# Building a Nanobody Interface on a ParE-Family Toxin

## The starting design

The target was a ParE1/3/4-type toxin from Rhodobacterales, or possibly one domain of it. Toxins of the ParE family are the poisonous halves of bacterial toxin–antitoxin pairs. The binder was a nanobody of 113 residues, numbered here sequentially along the chain rather than by an antibody scheme.

Target sequence: MRLRPRARADLLAIRDWGTERWGEDRAKEFLEGLIEAIERLEAHPEMGRPREAFGAGLRSIRHRGYVIFYEIDGGRPVIVAVIHERRNLAALQFGDALESE

Starting binder sequence: QVQLVESGGGLVQPGRSLRLSCAASGYDIRDDRSAWYRQAPGKQRELVASIRVLGLTNYADSVKGRFTISRDNGKNTVYLQMNSLKPEDTAVYYCNVRKGKYWGQGTQVTVSS

Predicted starting complex, target first:
């Protein structure tokens, strides 16, 4: 899979938060579920919902309260961000999903 | 062109160790799921160990505490350290990168007295 720096940071933050709240075993299980959902995008890059309002060419899938934002580049998904659906939708409208390097 | 080349298999006595390597070329494996599977004659291929993004590892119950999967991103290589080998570990071991996508040709591991 290909991860933008923001997406990697989001996954690390989810791991750390889950470890503090549920302990390492449950946090690992939850994180594995998110990663498996991302891995399915490799086989089916267009399975996600178009999210043009957040940026041209952005798509998303959901997994257990998180929205996984991605774009398709060279027929492969590039993960842009992994955002909890209740906390950060407004923040995404400031271009957090339009990361550049 | 993506190639996965396994090495390190062989014939060993019970209780000894082997280290398998899977060198990838034509594809950067850094953030993808890499896994070792094994298949004994007449049996279905089974997952032995996996390593995912952020270094998350998983093991079959039958190998926990004896086998260790690792990855060297600088060498684009996945390893399986197999300690305390048992006759039931006898199988062809296959490297897989991106669940179901890229496979090596396999390396034979035989544990026999």
């Amino acid at each position: 899979m290909r991860l933008r720096p923001r997406a990697r940071a989001d996954l690390l933050a989810i791991r750390d938060w889950g470890t503090e709240r549920w302990g390492e075993d449950r946090a690992k299980e939850f994180l594995e579920g998110l990663i498996e959902a991302i891995e399915r995008l490799e086989a089916h890059p267009e399975m996600g919902r178009p999210r043009e309002a957040f940026g041209a060419g952005l798509r998303s899938i959901r997994h257990r309260g998180y929205v996984i934002f991605y774009e398709i580049d060279g027929g492969r998904p590039v993960i842009v961000a992994v955002i909890h659906e209740r906390r950060n939708l407004a923040a995404l409208q400031f271009g957090d999903a339009l990361e550049s390097e | 062109q993506v190639q996965l080349v396994e090495s390190g298999g062989g014939l060993v006595q019970p209780g000894r160790s082997l280290r398998l390597s899977c060198a990838a070329s034509g594809y950067d494996i850094r953030d993808d799921r890499s896994a070792w599977y094994r298949q004994a004659p007449g049996k279905q291929r089974e997952l032995v160990a996996s390593i995912r993004v952020l270094g998350l590892t998983n093991y079959a119950d039958s190998v926990k505490g004896r086998f260790t999967i690792s990855r060297d991103n600088g060498k684009n290589t996945v390893y399986l350290q197999m300690n305390s080998l048992k006759p039931e570990d006898t199988a062809v071991y296959y490297c897989n990168v991106r669940k179901g996508k890229y496979w090596g040709q396999g390396t034979q591991v035989t544990v026999s007295s």

Both the structures and the changes in binding described below were computed; nothing was measured.

In the starting model, the nanobody sat across two neighboring parts of the toxin. One was the N-terminal stretch, M1 to L3, with the helical residues R8, L11 and L12 close by. The other was a run of helical residues from K28 to E42, which offered greasy side chains (L31, I35) among acidic ones (E32, E36, E39, E42). The target's R76, on a strand, added a positive charge.

The binder's CDR2 supplied most of the greasy contact. L54 packed against the target's L11 and L12, L56 against K28, L31 and I35, and V53 against M1 and I35, while R52 formed salt bridges with E36 and E39. In CDR1, Y27 hydrogen-bonded to R76 and packed on it, D31 formed a salt bridge with R8, and the D32 side chain hydrogen-bonded to the backbone of M1. In CDR3, R98 paired with E42.

## CDR1 and CDR2 beside L11 and L12

The first trial paired D28E in CDR1 with L54V in CDR2. With both mutations introduced, the predicted verdict for binding was improvement. Residue 28 had no steady contact with the target before or after. V54 still packed on the target's L11 and L12, as L54 had, so a smaller greasy side chain appeared to suit that spot. Nearby, V53 shifted its packing from M1 to L3. Because the mutations came together, neither could be given the credit. Both were carried forward into the running best.

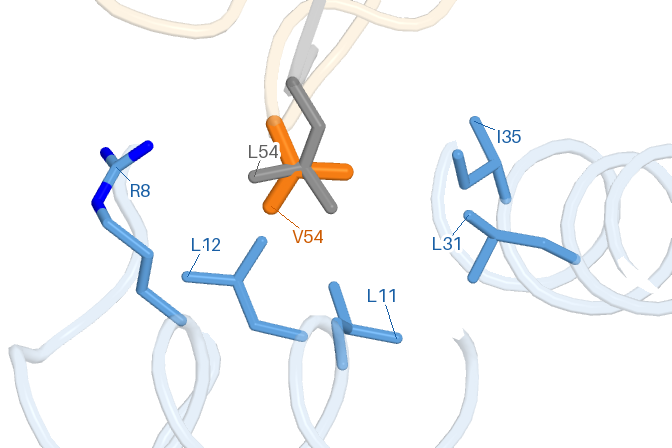
Close-up of L54V, with the old side chain in gray, the new one in orange and the target's R8, L11, L12, L31 and I35 in blue. Dashes in these pictures mark polar contacts in a single prediction; some don't hold up in repeat predictions, and the text doesn't count them.

## CDR3 near E39

The second trial was K99Y. Introducing it was predicted to lower binding to the target by a wide margin. K99 had made no steady contact, whereas Y99 packed on the target's E39. Elsewhere, Y27 lost its packing on R76 and R52 lost its packing on I35. One inference is that an aromatic ring was a poor exchange for a positive charge beside an acidic residue. The running best stayed as it was.

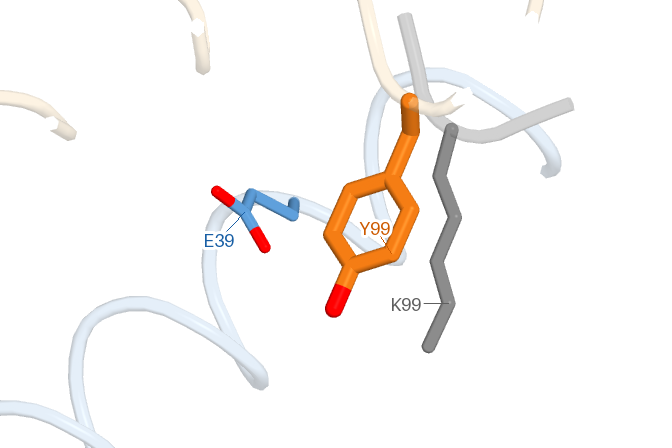
Close-up of K99Y beside the target's E39.

## CDR2 along the helical residues K28 to E39

The third trial was L56E. When introduced into the running best, this mutation was predicted to impair binding severely. L56 had packed on the target's K28, E32 and I35. With E56 in its place, the model gave no dependable placement, so no new contacts could be read. The likely reason is that a charged side chain was put where a greasy one had been packing, with acidic E32 close by. L56 was kept.

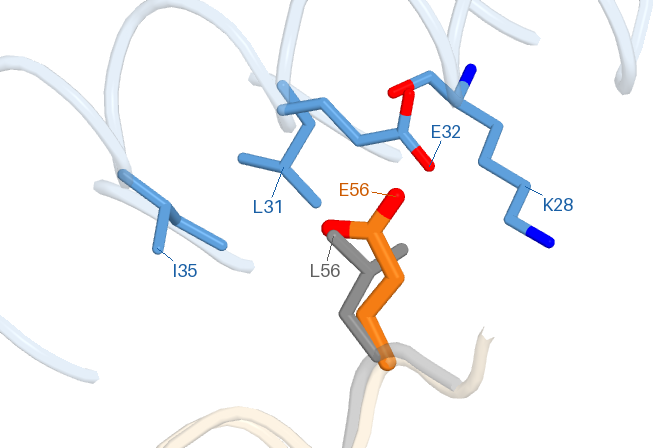
Close-up of L56E, laid onto the earlier design's pose, with the target's K28, L31, E32 and I35.

The fourth trial was R52T. When it was introduced, the modelled complex was about as tight as before. R52 had packed on the target's I35 and formed salt bridges with E36 and E39; T52 kept only the packing. The binder's R33, however, gained salt bridges with E32 and E39, which may have made up for the lost charge. D31 also lost its salt bridge with R8. With no clear gain, R52 remained in the running best.

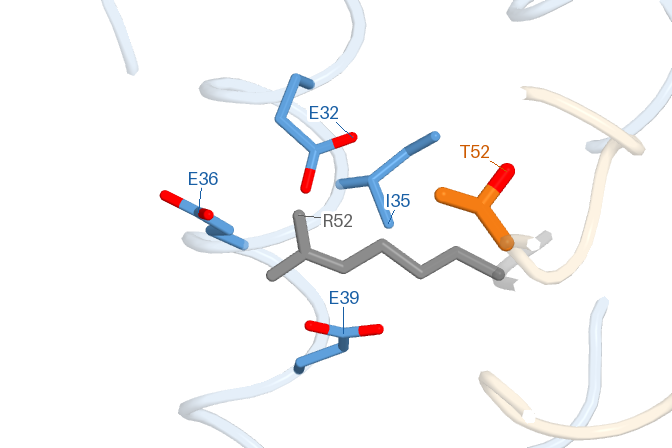
Close-up of R52T, with the target's E32, I35, E36 and E39.

The fifth trial combined Y27K in CDR1 with L56I in CDR2. For this pair, the predicted verdict for binding was no clear change. Y27 had hydrogen-bonded to the target's R76 and packed on it, while K27 merely placed a second positive charge nearby. I56 kept the packing of L56 on K28, E32 and I35 and added L31. A loss at one position may have been balanced by a gain at the other, but the pair could not be separated. Neither mutation was adopted.

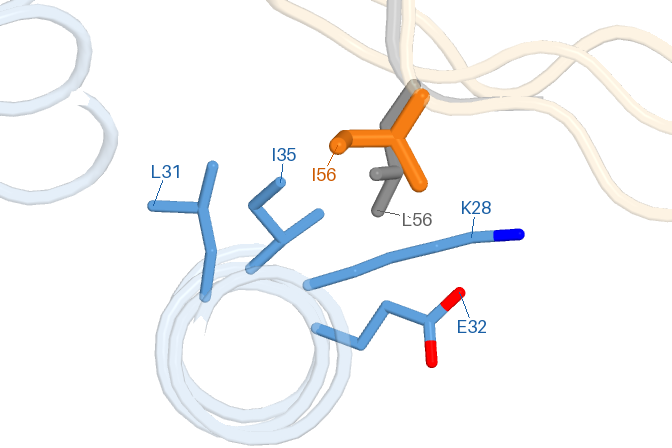
Close-up of L56I, with the target's K28, L31, E32 and I35.

## CDR1 around M1 to R8

The sixth trial was D31Y. Introducing it was predicted to lower binding to the target greatly. D31 had formed a salt bridge with the target's R8, packed on L3 and hydrogen-bonded through its side chain to the L3 backbone. Y31 could not be placed reliably by the model. Tyrosine is bulkier and carries no negative charge to pair with R8, which probably explains at least part of the loss. D31 stayed.

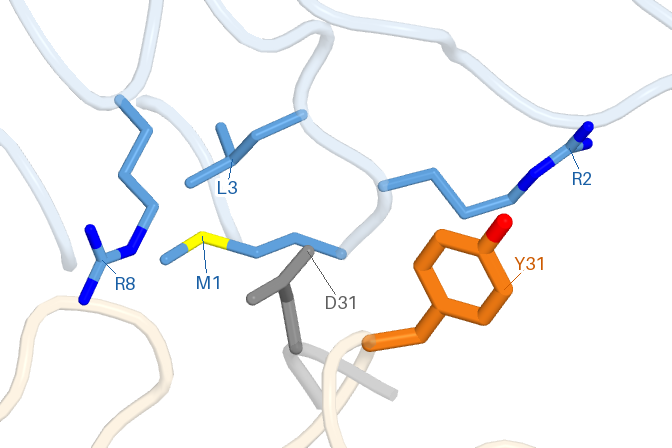
Close-up of D31Y, with the target's M1, R2, L3 and R8.

## CDR2 beside L11 and L12 again

The seventh trial was V54E. When introduced into the running best, it was predicted to impair binding severely. V54 had packed on the target's L11 and L12, and the model found no trustworthy position for E54. A charged side chain next to two leucines would be expected to give up greasy contact without gaining a partner there. V54 was retained.

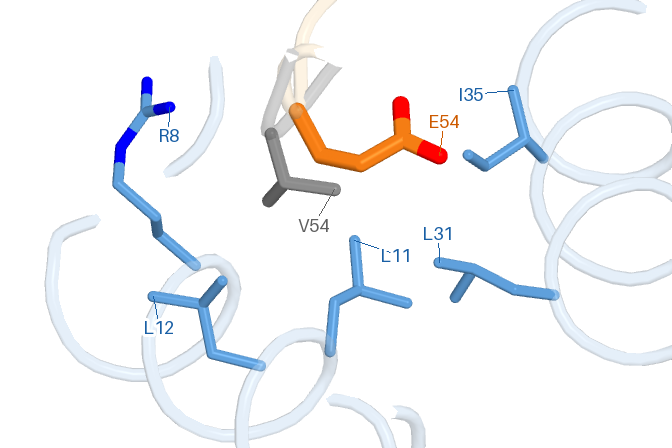
Close-up of V54E, laid onto the earlier design's pose, with the target's R8, L11, L12, L31 and I35.

## CDR1 and CDR3 among E39, E42 and R76

The eighth trial was R33A. When it was introduced, the modelled complex was weaker. The contacts did not fully explain this, since R33 had only grazed the target's E39 and A33 did the same. K99 even gained a salt bridge with E39, although R98 lost its packing on E42. Removing a positive charge from an acidic neighborhood may have contributed. The running best kept R33.

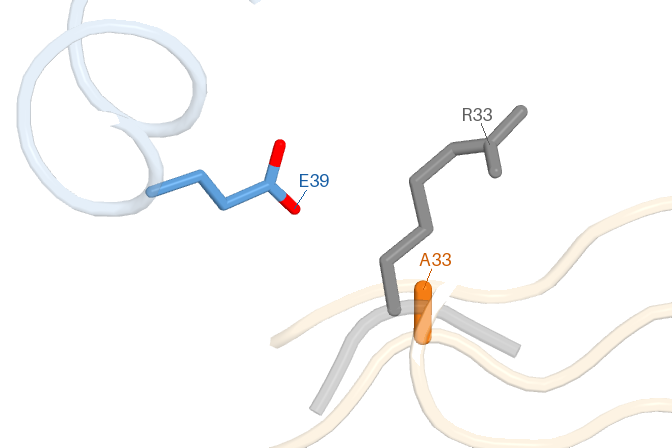
Close-up of R33A beside the target's E39.

The ninth trial was R30E. Introduced on its own, it earned a predicted verdict of improvement. R30 had packed on the target's R2, with the two positive charges close together. E30 instead formed a salt bridge with R76. Around it, the backbone of E28 hydrogen-bonded to R76, D31 and M1 joined backbone to backbone, and the R98 side chain hydrogen-bonded to the backbone of E42. Relief from repulsion between like charges is a reasonable inference. R30E joined D28E and L54V in the running best.

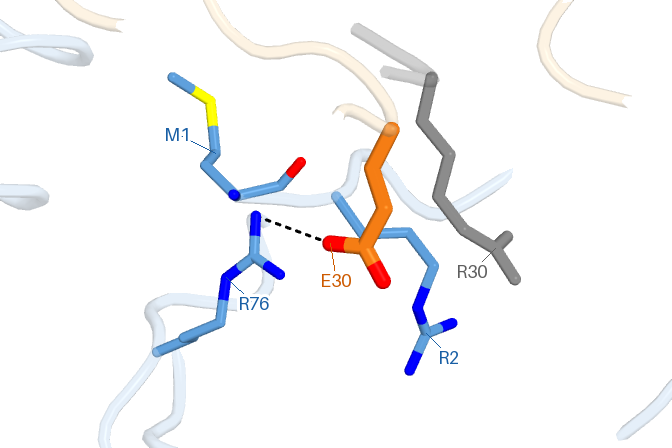
Close-up of R30E, with the target's M1, R2 and R76.

The tenth trial combined E30S with R98K. Introducing the pair was predicted to lower binding to the target. S30 made only slight contact with M1 and R76, without the salt bridge that E30 had formed. K98 held its salt bridge with E42 but lost the packing and the hydrogen bond to that residue's backbone. Either loss could have mattered, and the trial could not tell them apart. Both original residues stayed.

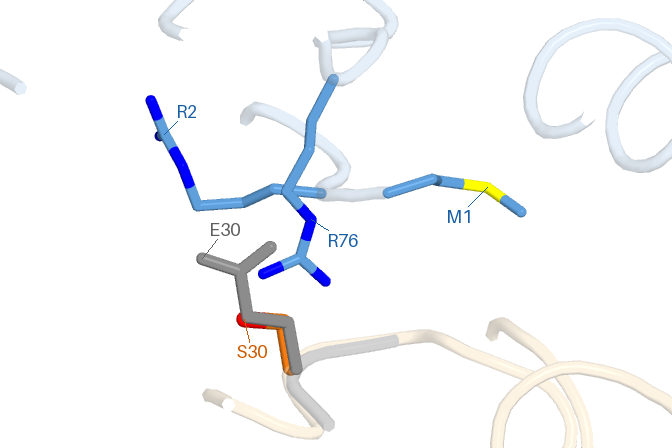
Close-up of E30S, with the target's M1, R2 and R76.

The eleventh trial combined D32E with R52A. When introduced together, they were predicted to impair binding severely. E32 of the binder kept every contact listed for D32: the side-chain hydrogen bond to the M1 backbone, the salt bridge with R76 and the uneasy closeness to E42. A52 kept packing on I35 but lost the salt bridges with E36 and E39. The binder's R33 again reached the target's E32 and E39, yet Y27, E28 and E30 all lost contacts with R76. The cause could not be assigned to either mutation, and neither was kept.

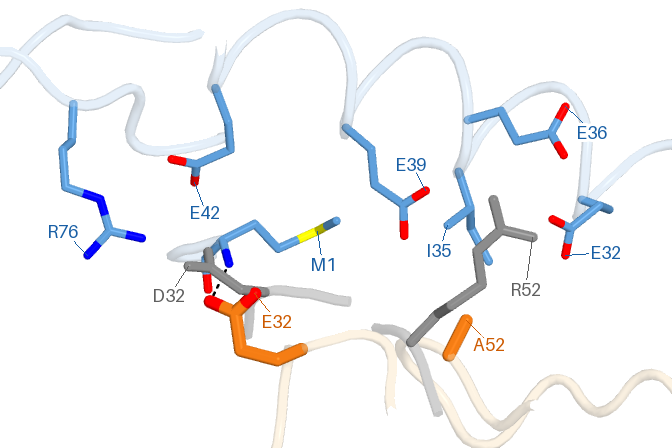
Close-up of D32E and R52A, with the target's M1, E32, I35, E36, E39, E42 and R76.

The twelfth trial was D32R. When it was introduced, the modelled complex was weaker. R32 gained a salt bridge with the target's E42, but it gave up the hydrogen bond to the M1 backbone and exchanged the salt bridge with R76 for a clash of like charges. Y27 also lost its contacts with R76. The new pairing apparently did not repay what the reversed charge cost. D32 was kept.

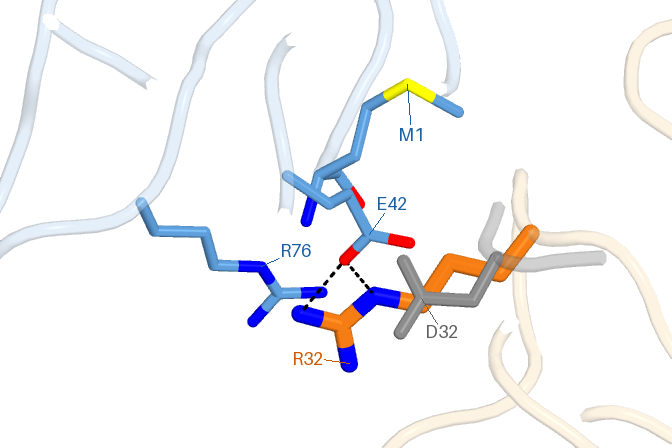
Close-up of D32R, with the target's M1, E42 and R76.

## D31 and the target's first residues

The thirteenth trial was D31G. With this mutation introduced, the predicted verdict for binding was impairment. D31 had held M1 backbone to backbone, packed on R2 and L3, hydrogen-bonded to the L3 backbone through its side chain and paired with R8. G31 made only light contact with M1 and L3. Glycine has no side chain to replace the lost charge, and E30's new salt bridge with R8 evidently did not compensate. D31 remained.

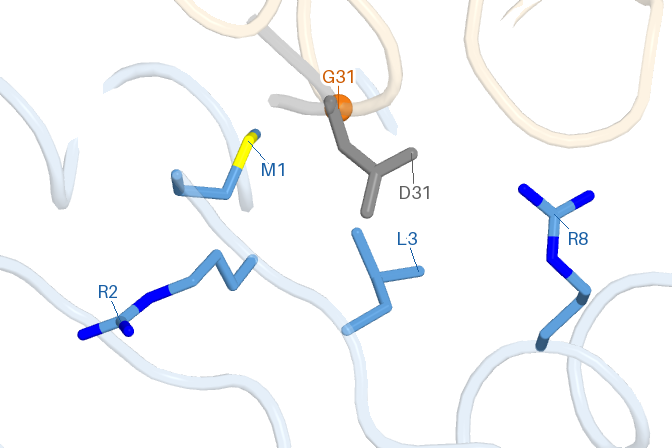
Close-up of D31G, with the target's M1, R2, L3 and R8.

## CDR2 over I35

The fourteenth trial was L56M. Introducing it was predicted to leave binding to the target essentially intact. M56 packed on K28, E32 and I35 as L56 had, and also on L31. Exchanging one greasy side chain for another of similar size probably altered little. The running best kept L56.

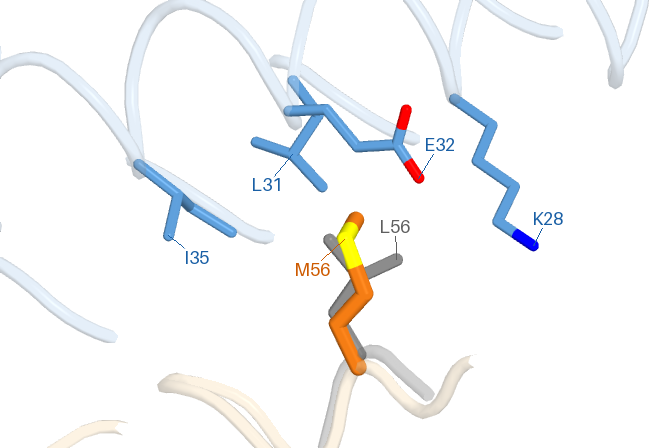
Close-up of L56M, with the target's K28, L31, E32 and I35.

The fifteenth trial was V53A. When introduced into the running best, it was predicted to improve binding to the target. A53 still packed on I35 but no longer on L3. Meanwhile E30 gained a salt bridge with R2, D31 packed on M1 and R52 packed on E36. The smaller side chain may have left its neighbors more room to settle. V53A was carried forward.

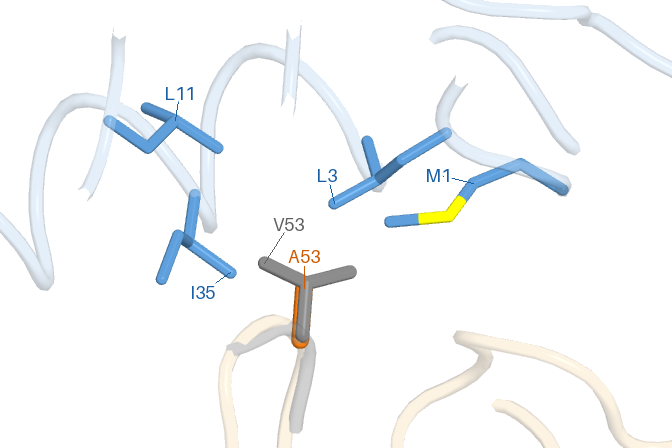
Close-up of V53A, with the target's M1, L3, L11 and I35.

## Position 30 beside R2 and R76

The sixteenth trial was E30M. When it was introduced, the modelled complex was no clearly tighter or weaker. E30 had packed on R2 and formed salt bridges with R2 and R76. M30 lost those charge pairs but packed on M1, R2 and R76, and Y27 gained a hydrogen bond to E42. Broader packing may have offset the missing charge. E30 was kept.

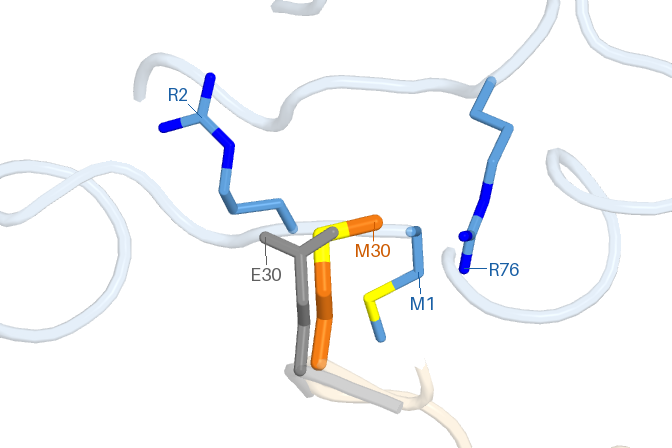
Close-up of E30M, with the target's M1, R2 and R76.

## The final design

The best design overall was the one reached with V53A. It carried D28E, R30E, V53A and L54V, and its predicted binding was far better than that of the start.

Final binder sequence: QVQLVESGGGLVQPGRSLRLSCAASGYEIEDDRSAWYRQAPGKQRELVASIRAVGLTNYADSVKGRFTISRDNGKNTVYLQMNSLKPEDTAVYYCNVRKGKYWGQGTQVTVSS

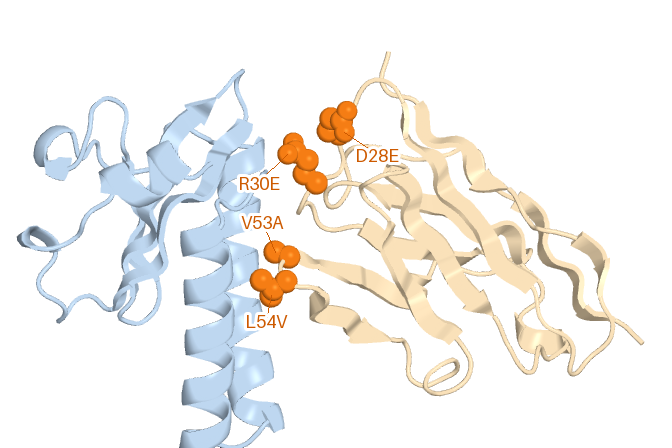
The whole final complex, with the target in pale blue, the binder in pale orange and the side chains that differ from the start as orange spheres.

## What this target wants from a binder

The predictions favor a greasy CDR2. Position 56 needs an uncharged, greasy side chain against K28, E32 and I35: leucine served, methionine matched it, and isoleucine was tolerated alongside Y27K, while glutamate was strongly disfavored. Position 54 calls for a greasy side chain against L11 and L12. Valine worked there, though its advantage over leucine was never separated from D28E, and glutamate fared badly. At position 53, small alanine was preferred to valine.

In CDR1, aspartate at position 31 is the clearest polar requirement, since it engages M1, L3 and R8 and neither tyrosine nor glycine replaced it. Aspartate also looks best at position 32, where arginine did worse; glutamate was tried only beside R52A, so its own effect is unknown. Position 30 should avoid a positive charge near R2 and R76. Glutamate and methionine were about equal there, so a negative charge is useful but not essential. Arginine is favored at position 33, for reasons the contacts leave unclear.

Positive charge suits the acidic side of the site, formed by E36, E39 and E42. R98 pairs with E42, but its replacement by lysine was tested only with E30S. R52 pairs with E36 and E39, yet threonine cost little there in an earlier background, so that charge may be replaceable. Tyrosine at position 99 is best avoided. Y27 contacts R76, but its importance remains open, because lysine was tried there only together with L56I.